# Side-chain changes in a minibinder against a WXG100 family protein

The target was a WXG100 family type VII secretion target from an uncultured Microbacterium species.

Target sequence: MFDRIDVSLGAMMDAEKSLNDRAQGLEDRASDLADGIAALRATTSGEASDAAVRELQRARQTTLTHAQSLRSNATALESIASVYDQADLSGARAFGES

Starting binder: DRLLERRERRIKRELRADMKRLKEAIERALEENPDITPETRELFLRLARLVLEDQDEFREVNLRVTLSNFREFFRFFYRRRRSRDGSAVRAAA

Folding the sequences together gives this model.
Amino acid sequence: MFDRIDVSLGAMMDAEKSLNDRAQGLEDRASDLADGIAALRATTSGEASDAAVRELQRARQTTLTHAQSLRSNATALESIASVYDQADLSGARAFGES
Amino acid sequence: DRLLERRERRIKRELRADMKRLKEAIERALEENPDITPETRELFLRLARLVLEDQDEFREVNLRVTLSNFREFFRFFYRRRRSRDGSAVRAAA
């Protein structure tokens, strides 16, 4: 019982914010990738350059998928935090201040 | 945890394969375009670094805060508090 007091609603909300902040960073980097890819396409040509651009586009899509995974994890953490807050079962006597 | 280690190895293998393909494609593009401007060459290299940095950041965050890690996260903190303090319960965090 006492050990569960260390996992507070505030800590879960901080983790949720951190996940969303990191997802935003990945989305910003995906935008940087898109801008760089456009610049590369404007200045290069040929089969090898097209292949490199395709792999960079693939990396951009992967970065966006990763950002979505982090946002999905943040949503899952929000759901856990909501159940915790609603129930107020395990830490209420010590950490029910959120 | 065996599930966490298998997930980590799978993610690492997939990221390595993606980086290898990207690196080889960039090297080929640079070899086939010897007159490429220094600015474009640097752009290729900078974008590859950006991809690598994004992959490293995702790997670290994903392994620590997935849904299965939420269970291990709570279990770890629950156990650690009891084992570290033999007298008073610490109300930290």
């Amino acid at each position: 019982m006492f050990d569960r007091i260390d996992v507070s609603l505030g800590a879960m909300m901080d983790a949720e914010k951190s996940l969303n902040d990191r997802a935003q960073g990945l989305e910003d980097r995906a935008s940087d990738l898109a801008d760089g890819i456009a610049a590369l396409r404007a200045t290069t040509s040929g089969e090898a350059s097209d292949a490199a651009v395709r792999e960079l586009q693939r990396a951009r899509q992967t970065t966006l998928t990763h950002a979505q995974s982090l946002r999905s994890n943040a949503t899952a953490l929000e759901s856990i935090a909501s159940v915790y807050d609603q129930a107020d079962l395990s830490g209420a006597r010590a950490f029910g201040e959120s | 945890d065996r599930l966490l280690e298998r997930r980590e190895r799978r993610i690492k293998r997939e990221l390595r394969a993606d980086m290898k393909r990207l690196k080889e494609a960039i090297e080929r593009a640079l070899e086939e375009n010897p007159d490429i401007t220094p600015e474009t060459r640097e752009l290729f290299l900078r974008l590859a670094r950006l991809v690598l940095e994004d992959q490293d950041e995702f790997r670290e965050v994903n392994l620590r805060v997935t849904l299965s890690n939420f269970r291990e996260f709570f279990r770890f903190f629950y156990r650690r508090r009891r084992s570290r303090d033999g007298s008073a319960v610490r109300a930290a965090a």

All structures and binding outcomes here were predicted by computation, and none was measured.

## R82K

Binder Arg82, in the second helix, had no consistent partner on the target. With lysine there, predicted affinity was essentially unchanged, and the starting design remained the incumbent. The binder sat somewhat differently, but Lys82 found no partner either, so the swap probably mattered little to the interface.

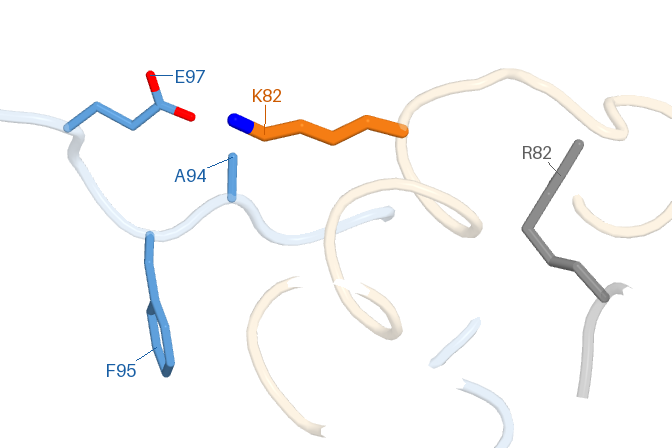
R82K near target Ala94, Phe95 and Glu97, with the old binder overlaid on the new pose (old side chain gray, new one orange, target residues blue). Here and below, any dashes link polar atoms that lie close in one sampled model; the text counts only contacts that most of the models share.

## L43F

Leu43, in the binder's second helix, rested against target Gly36, Ala39 and Leu40. Phenylalanine was predicted to impair binding. The mutant could not be placed reliably, leaving its contacts unknown. Glycine and alanine let helices approach closely, and a rigid ring may have been too bulky for that gap.

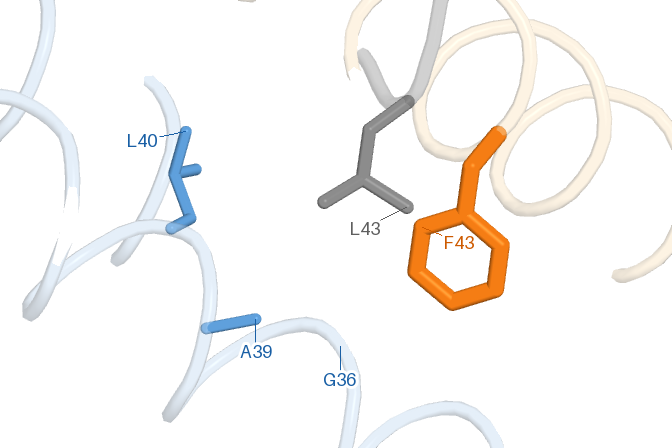
L43F beside target Gly36, Ala39 and Leu40.

## A29L

On the binder's first helix, Ala29 met target Ala48. Computed binding went down when it became leucine, and no dependable complex emerged. An alanine pair leaves little spare room, so the larger side chain plausibly pushed the helices apart.

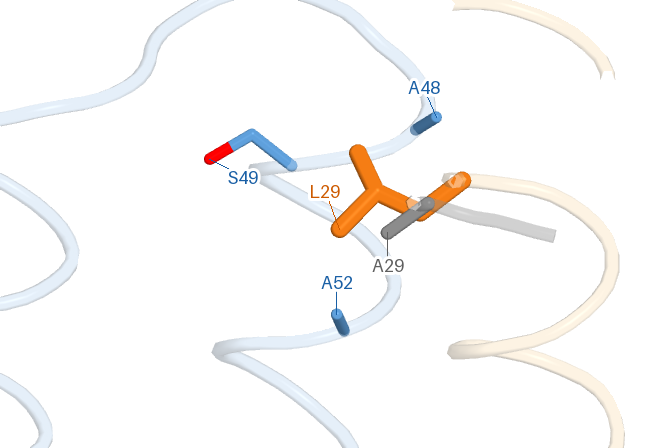
A29L with target Ala48, Ser49 and Ala52.

## A91L

Ala91, near the binder's C terminus, only grazed target Asp6. The leucine mutant ranked level with the incumbent. The binding geometry moved and Leu91 made no lasting contact, suggesting that the added hydrophobic surface had nothing to cover.

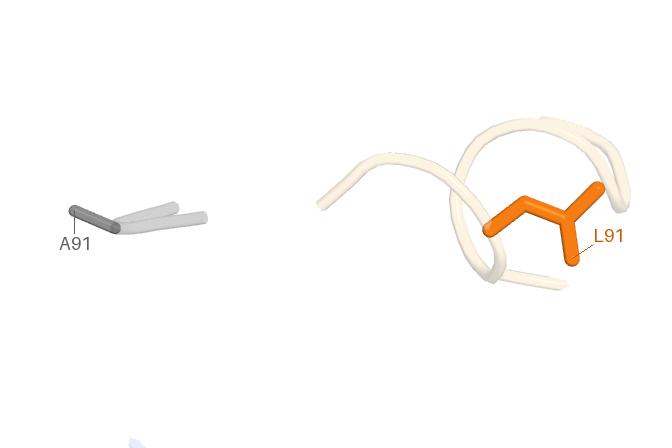
A91L, with the old binder overlaid on the new pose.

## F70L

Binder Phe70, in the second helix, leaned on target Ile80. The predicted effect of leucine was neutral. In an adjusted pose, Leu70 met target Leu77 instead, while binder Leu50 lost its contact with target Arg29. One hydrophobic contact seems to have stood in for another.

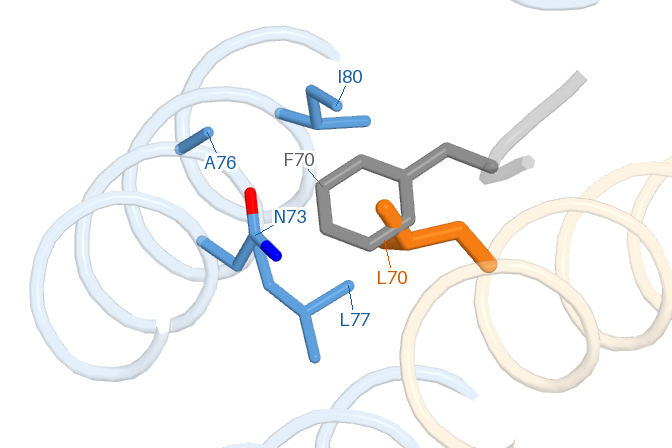
F70L among target Asn73, Ala76, Leu77 and Ile80.

## F70E/F74K/V89L

Along the binder's second helix, Phe70 touched target Ile80, Phe74 touched target Val7 and Met12, and Val89 had no regular partner. Changing all three left computed binding about where it was.

Neither Glu70 nor Lys74 held on to the target. The binder resettled, however, bringing Leu89 against target Ile5 and Tyr84, and its own Phe73 and Phe76 against target Ile80. This alternative packing may have offset the loss of two rings.

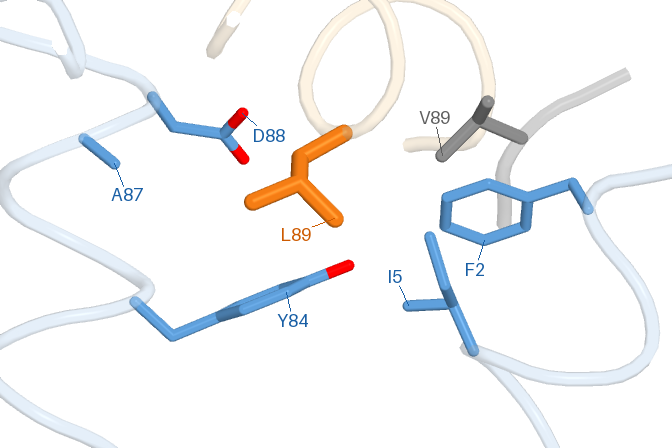
V89L near target Phe2, Ile5, Tyr84, Ala87 and Asp88, with the old binder overlaid on the new pose.

## R81Q

Binder Arg81, late in the second helix, made no persistent contact with the target. Glutamine neither raised nor lowered predicted affinity appreciably. The pose moved, but Gln81 was just as unengaged, so the positive charge appeared dispensable.

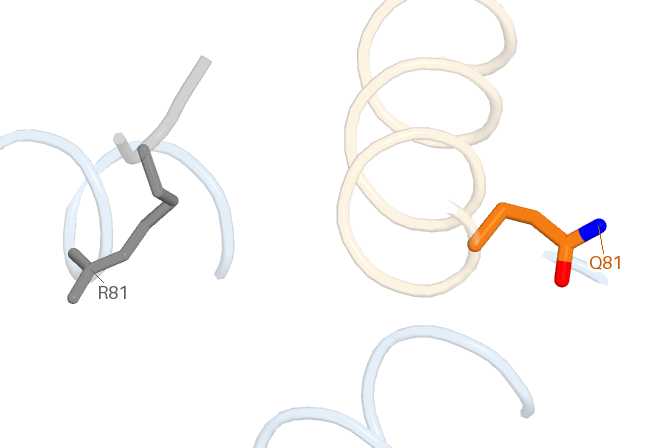
R81Q, with the old binder superimposed on the new pose.

## A29K

This change put lysine in place of binder Ala29, the neighbor of target Ala48. The mutant ranked worse than the incumbent, and its placement was uncertain. Since both leucine and lysine were disfavored, size was a likelier cause than charge alone.

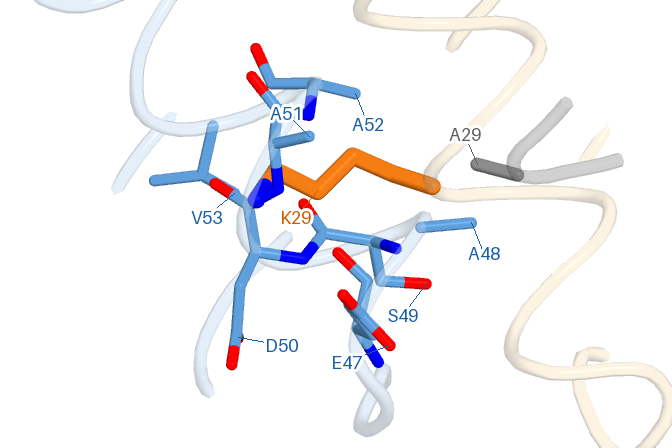
A29K overlaid on the earlier pose, beside target Glu47 through Val53.

## L15K/T40R/L47R

Binder Leu15, in the first helix, brushed target His66. In the second, Thr40 hydrogen-bonded to target Thr43, and Leu47 nestled among target Leu33, Gly36, Leu40 and Leu56. Predicted affinity fell with the three changes, and the model gave no trustworthy arrangement. Burying Arg47 among leucines was the most obvious suspect, although no mutant tested it alone.

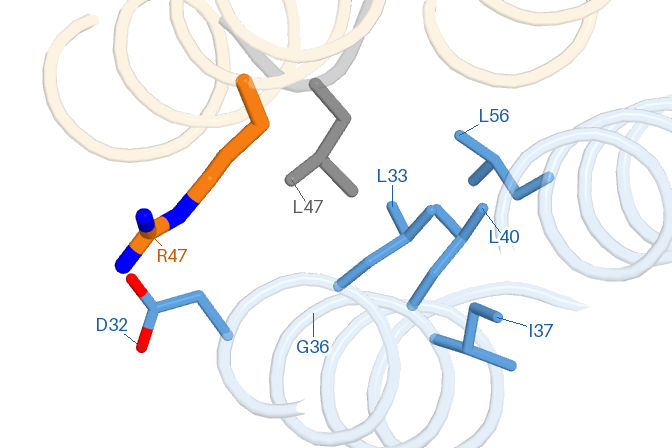
L47R with target Asp32, Leu33, Gly36, Ile37, Leu40 and Leu56.

## R81G

Binder Arg81, which lacked a stable partner, was cut back to glycine. Computed binding stayed much the same. The binder shifted, and Gly81 formed no durable contact. Glycine usually destabilizes helices, so this result and the glutamine one suggested that the interface asked little of this position.

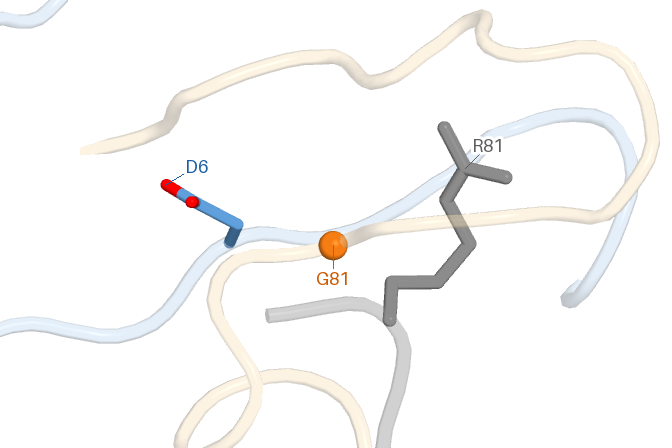
R81G near target Asp6, with the old binder overlaid on the new pose.

## Y78D

Tyr78, in the binder's second helix, did not consistently reach the target. Aspartate was predicted to make little difference, and it too stayed unengaged. In the altered pose, binder Asp54 gained contact with target Thr63, and binder Phe77 with target Tyr84, but those additions brought no evident net benefit.

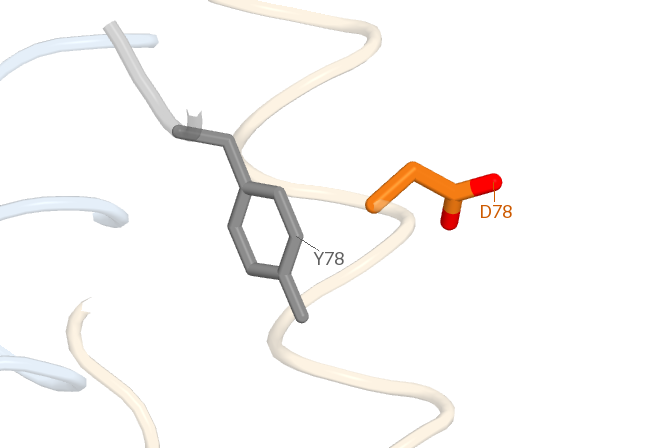
Y78D, with the old binder superimposed on the new pose.

## A91R

Arginine replaced binder Ala91, which lay at the edge of contact with target Asp6. The predicted effect was negligible. Arg91 formed no lasting salt bridge or other contact, though repositioning brought binder Asp54 against target Thr63. As with leucine, this site seemed too peripheral to matter.

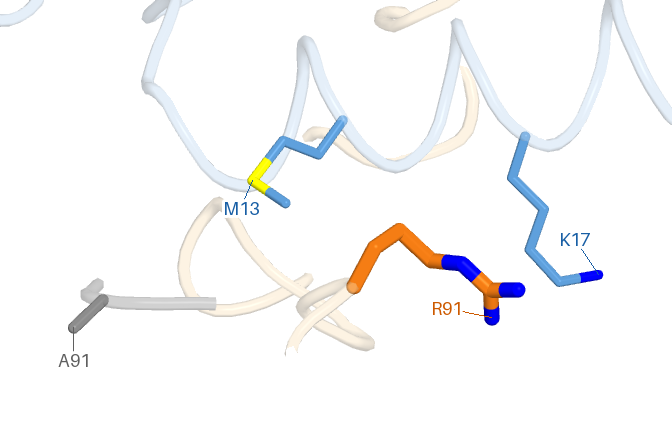
A91R near target Met13 and Lys17, with the old binder overlaid on the new pose.

## R21T/L22A/A92E

In the binder's first helix, Arg21 formed a salt bridge with target Glu55 while lying near the like-charged target Arg58. Binder Leu22 lay against target Glu55 and Leu56, and Ala92, near the C terminus, had no regular partner.

Together the changes were predicted to impair binding, and the complex was poorly defined. Removing both the salt bridge and the leucine's packing could explain this, but the individual contributions were not separated.

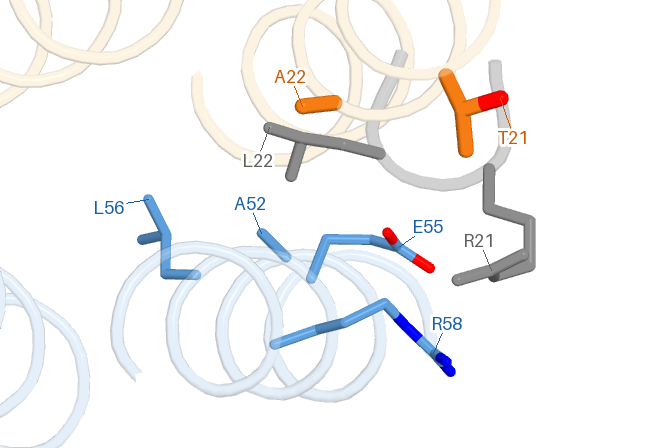
R21T and L22A with target Ala52, Glu55, Leu56 and Arg58.

## F58T

Binder Phe58, in the second helix, spread its ring across target His66, Ser69 and Leu70. With threonine, computed binding went down and no convincing pose was found. A short, branched, polar side chain probably could not cover the same patch.

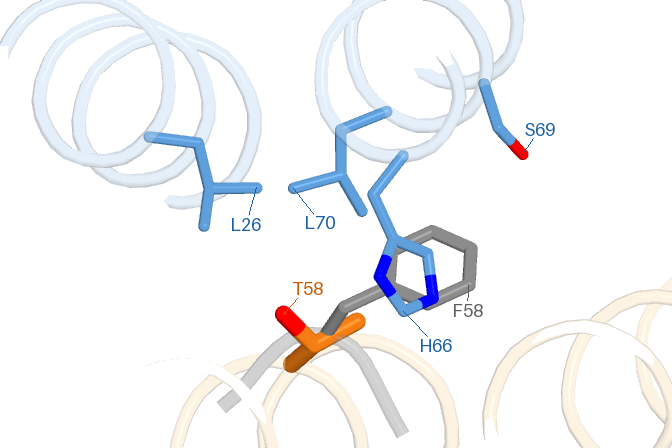
F58T beside target Leu26, His66, Ser69 and Leu70.

## F58H

Histidine was next to replace binder Phe58 opposite target His66, Ser69 and Leu70. The predicted effect was negative, again without a reliable complex. Keeping a ring was not enough, and both replacements pointed to a need for phenylalanine's hydrophobic bulk.

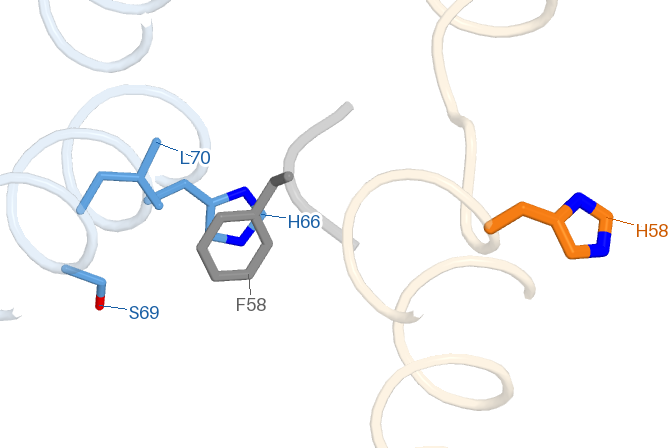
F58H overlaid on the earlier pose, with target His66, Ser69 and Leu70.

## D54A

Binder Asp54, in the second helix, pressed against target Leu26 and Arg29 and made a salt bridge with the latter. Predicted affinity rose sharply with alanine, and this mutant replaced the starting design as the incumbent.

The pose changed, and Ala54 made only glancing contact with target Leu26, Arg29 and Thr63, so its contacts alone did not explain the gain. Possibly, stripping water from a carboxylate beside a leucine had cost more than the salt bridge repaid. Alanine also favors helices and may have allowed a closer fit.

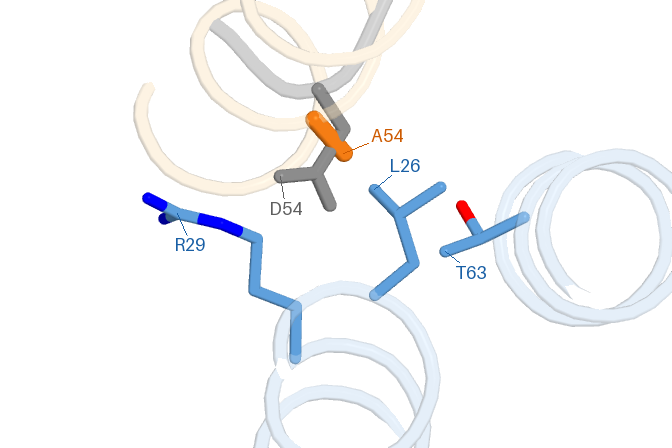
D54A with target Leu26, Arg29 and Thr63.

## D18Q/T40D/S83R

These changes were made on top of D54A. Binder Asp18, in the first helix, skimmed target Thr62. In the second, Thr40 hydrogen-bonded to target Thr43, and Ser83 had no consistent partner. The mutant ranked better and became the incumbent, carrying all three changes forward.

Gln18 lay against target Ala59 and Thr62 and hydrogen-bonded to the threonine. Asp40 kept the bond to target Thr43 and added contact with target Leu40 and Thr44, while Arg83 stayed free. As the binder resettled, its Leu43 traded target Ala39 for Gly36, and its Leu47 lost target Leu40. Glutamine's longer reach and the new contacts at position 40 were both plausible contributors, but neither was isolated.

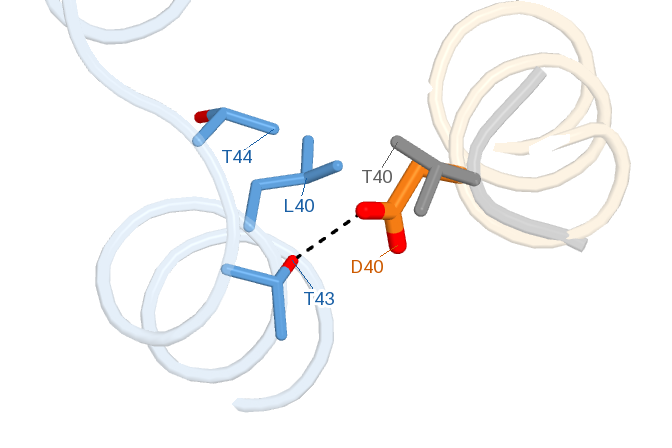
T40D beside target Leu40, Thr43 and Thr44.

## A25R/I26L/I36F

In the binder's first helix, Ala25 sat against target Ala52, which binder Ile26 also touched lightly. Ile36, in the binder's loop, just reached target Ser49. Computed binding dropped steeply with these changes, and they were not kept. No credible pose remained. Arginine may have crowded a tight alanine pairing, echoing position 29, though the other two changes could also have contributed.

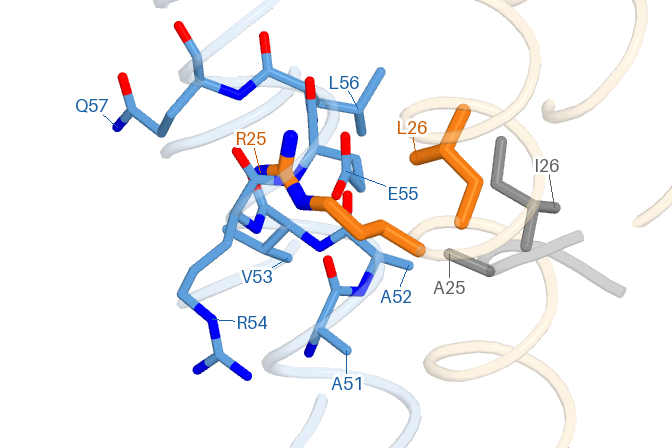
A25R and I26L overlaid on the earlier pose, along target Ala51 through Gln57.

## Q55M

Gln55, in the binder's second helix, had no sustained contact with the target. The methionine mutant ranked about even, so the incumbent stayed. Met55 found no partner either. With a shift in pose, binder Gln18 gained a hydrogen bond to the backbone of target Arg58 but lost target Ala59, and binder Arg21 lost its salt bridge to target Glu55. These differences may have roughly cancelled.

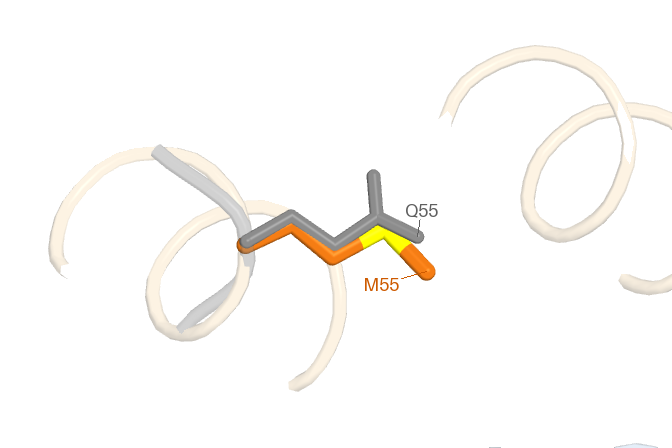
Close-up of Q55M on the binder.

## The design with D18Q/T40D/D54A/S83R

The best design overall combined these four changes. It ranked far better than the start, and its interface was predicted with confidence.

Final sequence: DRLLERRERRIKRELRAQMKRLKEAIERALEENPDITPEDRELFLRLARLVLEAQDEFREVNLRVTLSNFREFFRFFYRRRRRRDGSAVRAAA

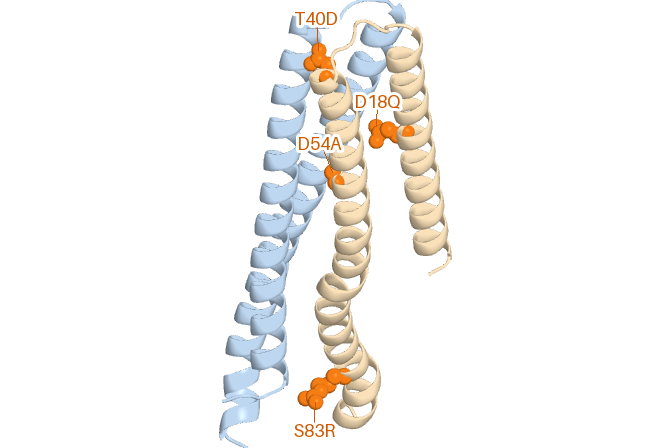
The final complex, with the target pale blue, the binder pale orange and the side chains changed by D18Q/T40D/D54A/S83R as orange spheres.

## What this target wants from a binder

The predictions favored a hydrophobic core, with binder Leu22, Leu43, Phe44, Leu47, Leu50 and Val51 covering the surface around target Leu33, Leu40 and Leu56. Binder position 43 preferred leucine to phenylalanine, whereas position 58 preferred phenylalanine, which finished against target Leu26, His66 and Leu70.

Small residues were favored at binder position 29, probably at 25, and especially at 54, where alanine gave the largest predicted gain despite removing a salt bridge.

Polar contacts bordered the modelled core. Binder Gln18, Asn33 and Asp40 hydrogen-bonded to target Thr62, Ser49 and Thr43, respectively. Binder Arg21 paired with target Glu55, binder Glu53 with target Arg29, and binder Glu57 with target Arg22 and Arg29.

The predictions argued against bulk opposite target Ala48 and smaller polar residues at binder position 58. Less directly, they disfavored a charge at binder position 47 and trimming Arg21 and Leu22. Mutants changed only from position 70 onward were about neutral, so that stretch looked adaptable, even though binder Phe73 and Phe76 ended up against target Ile80 and Tyr84.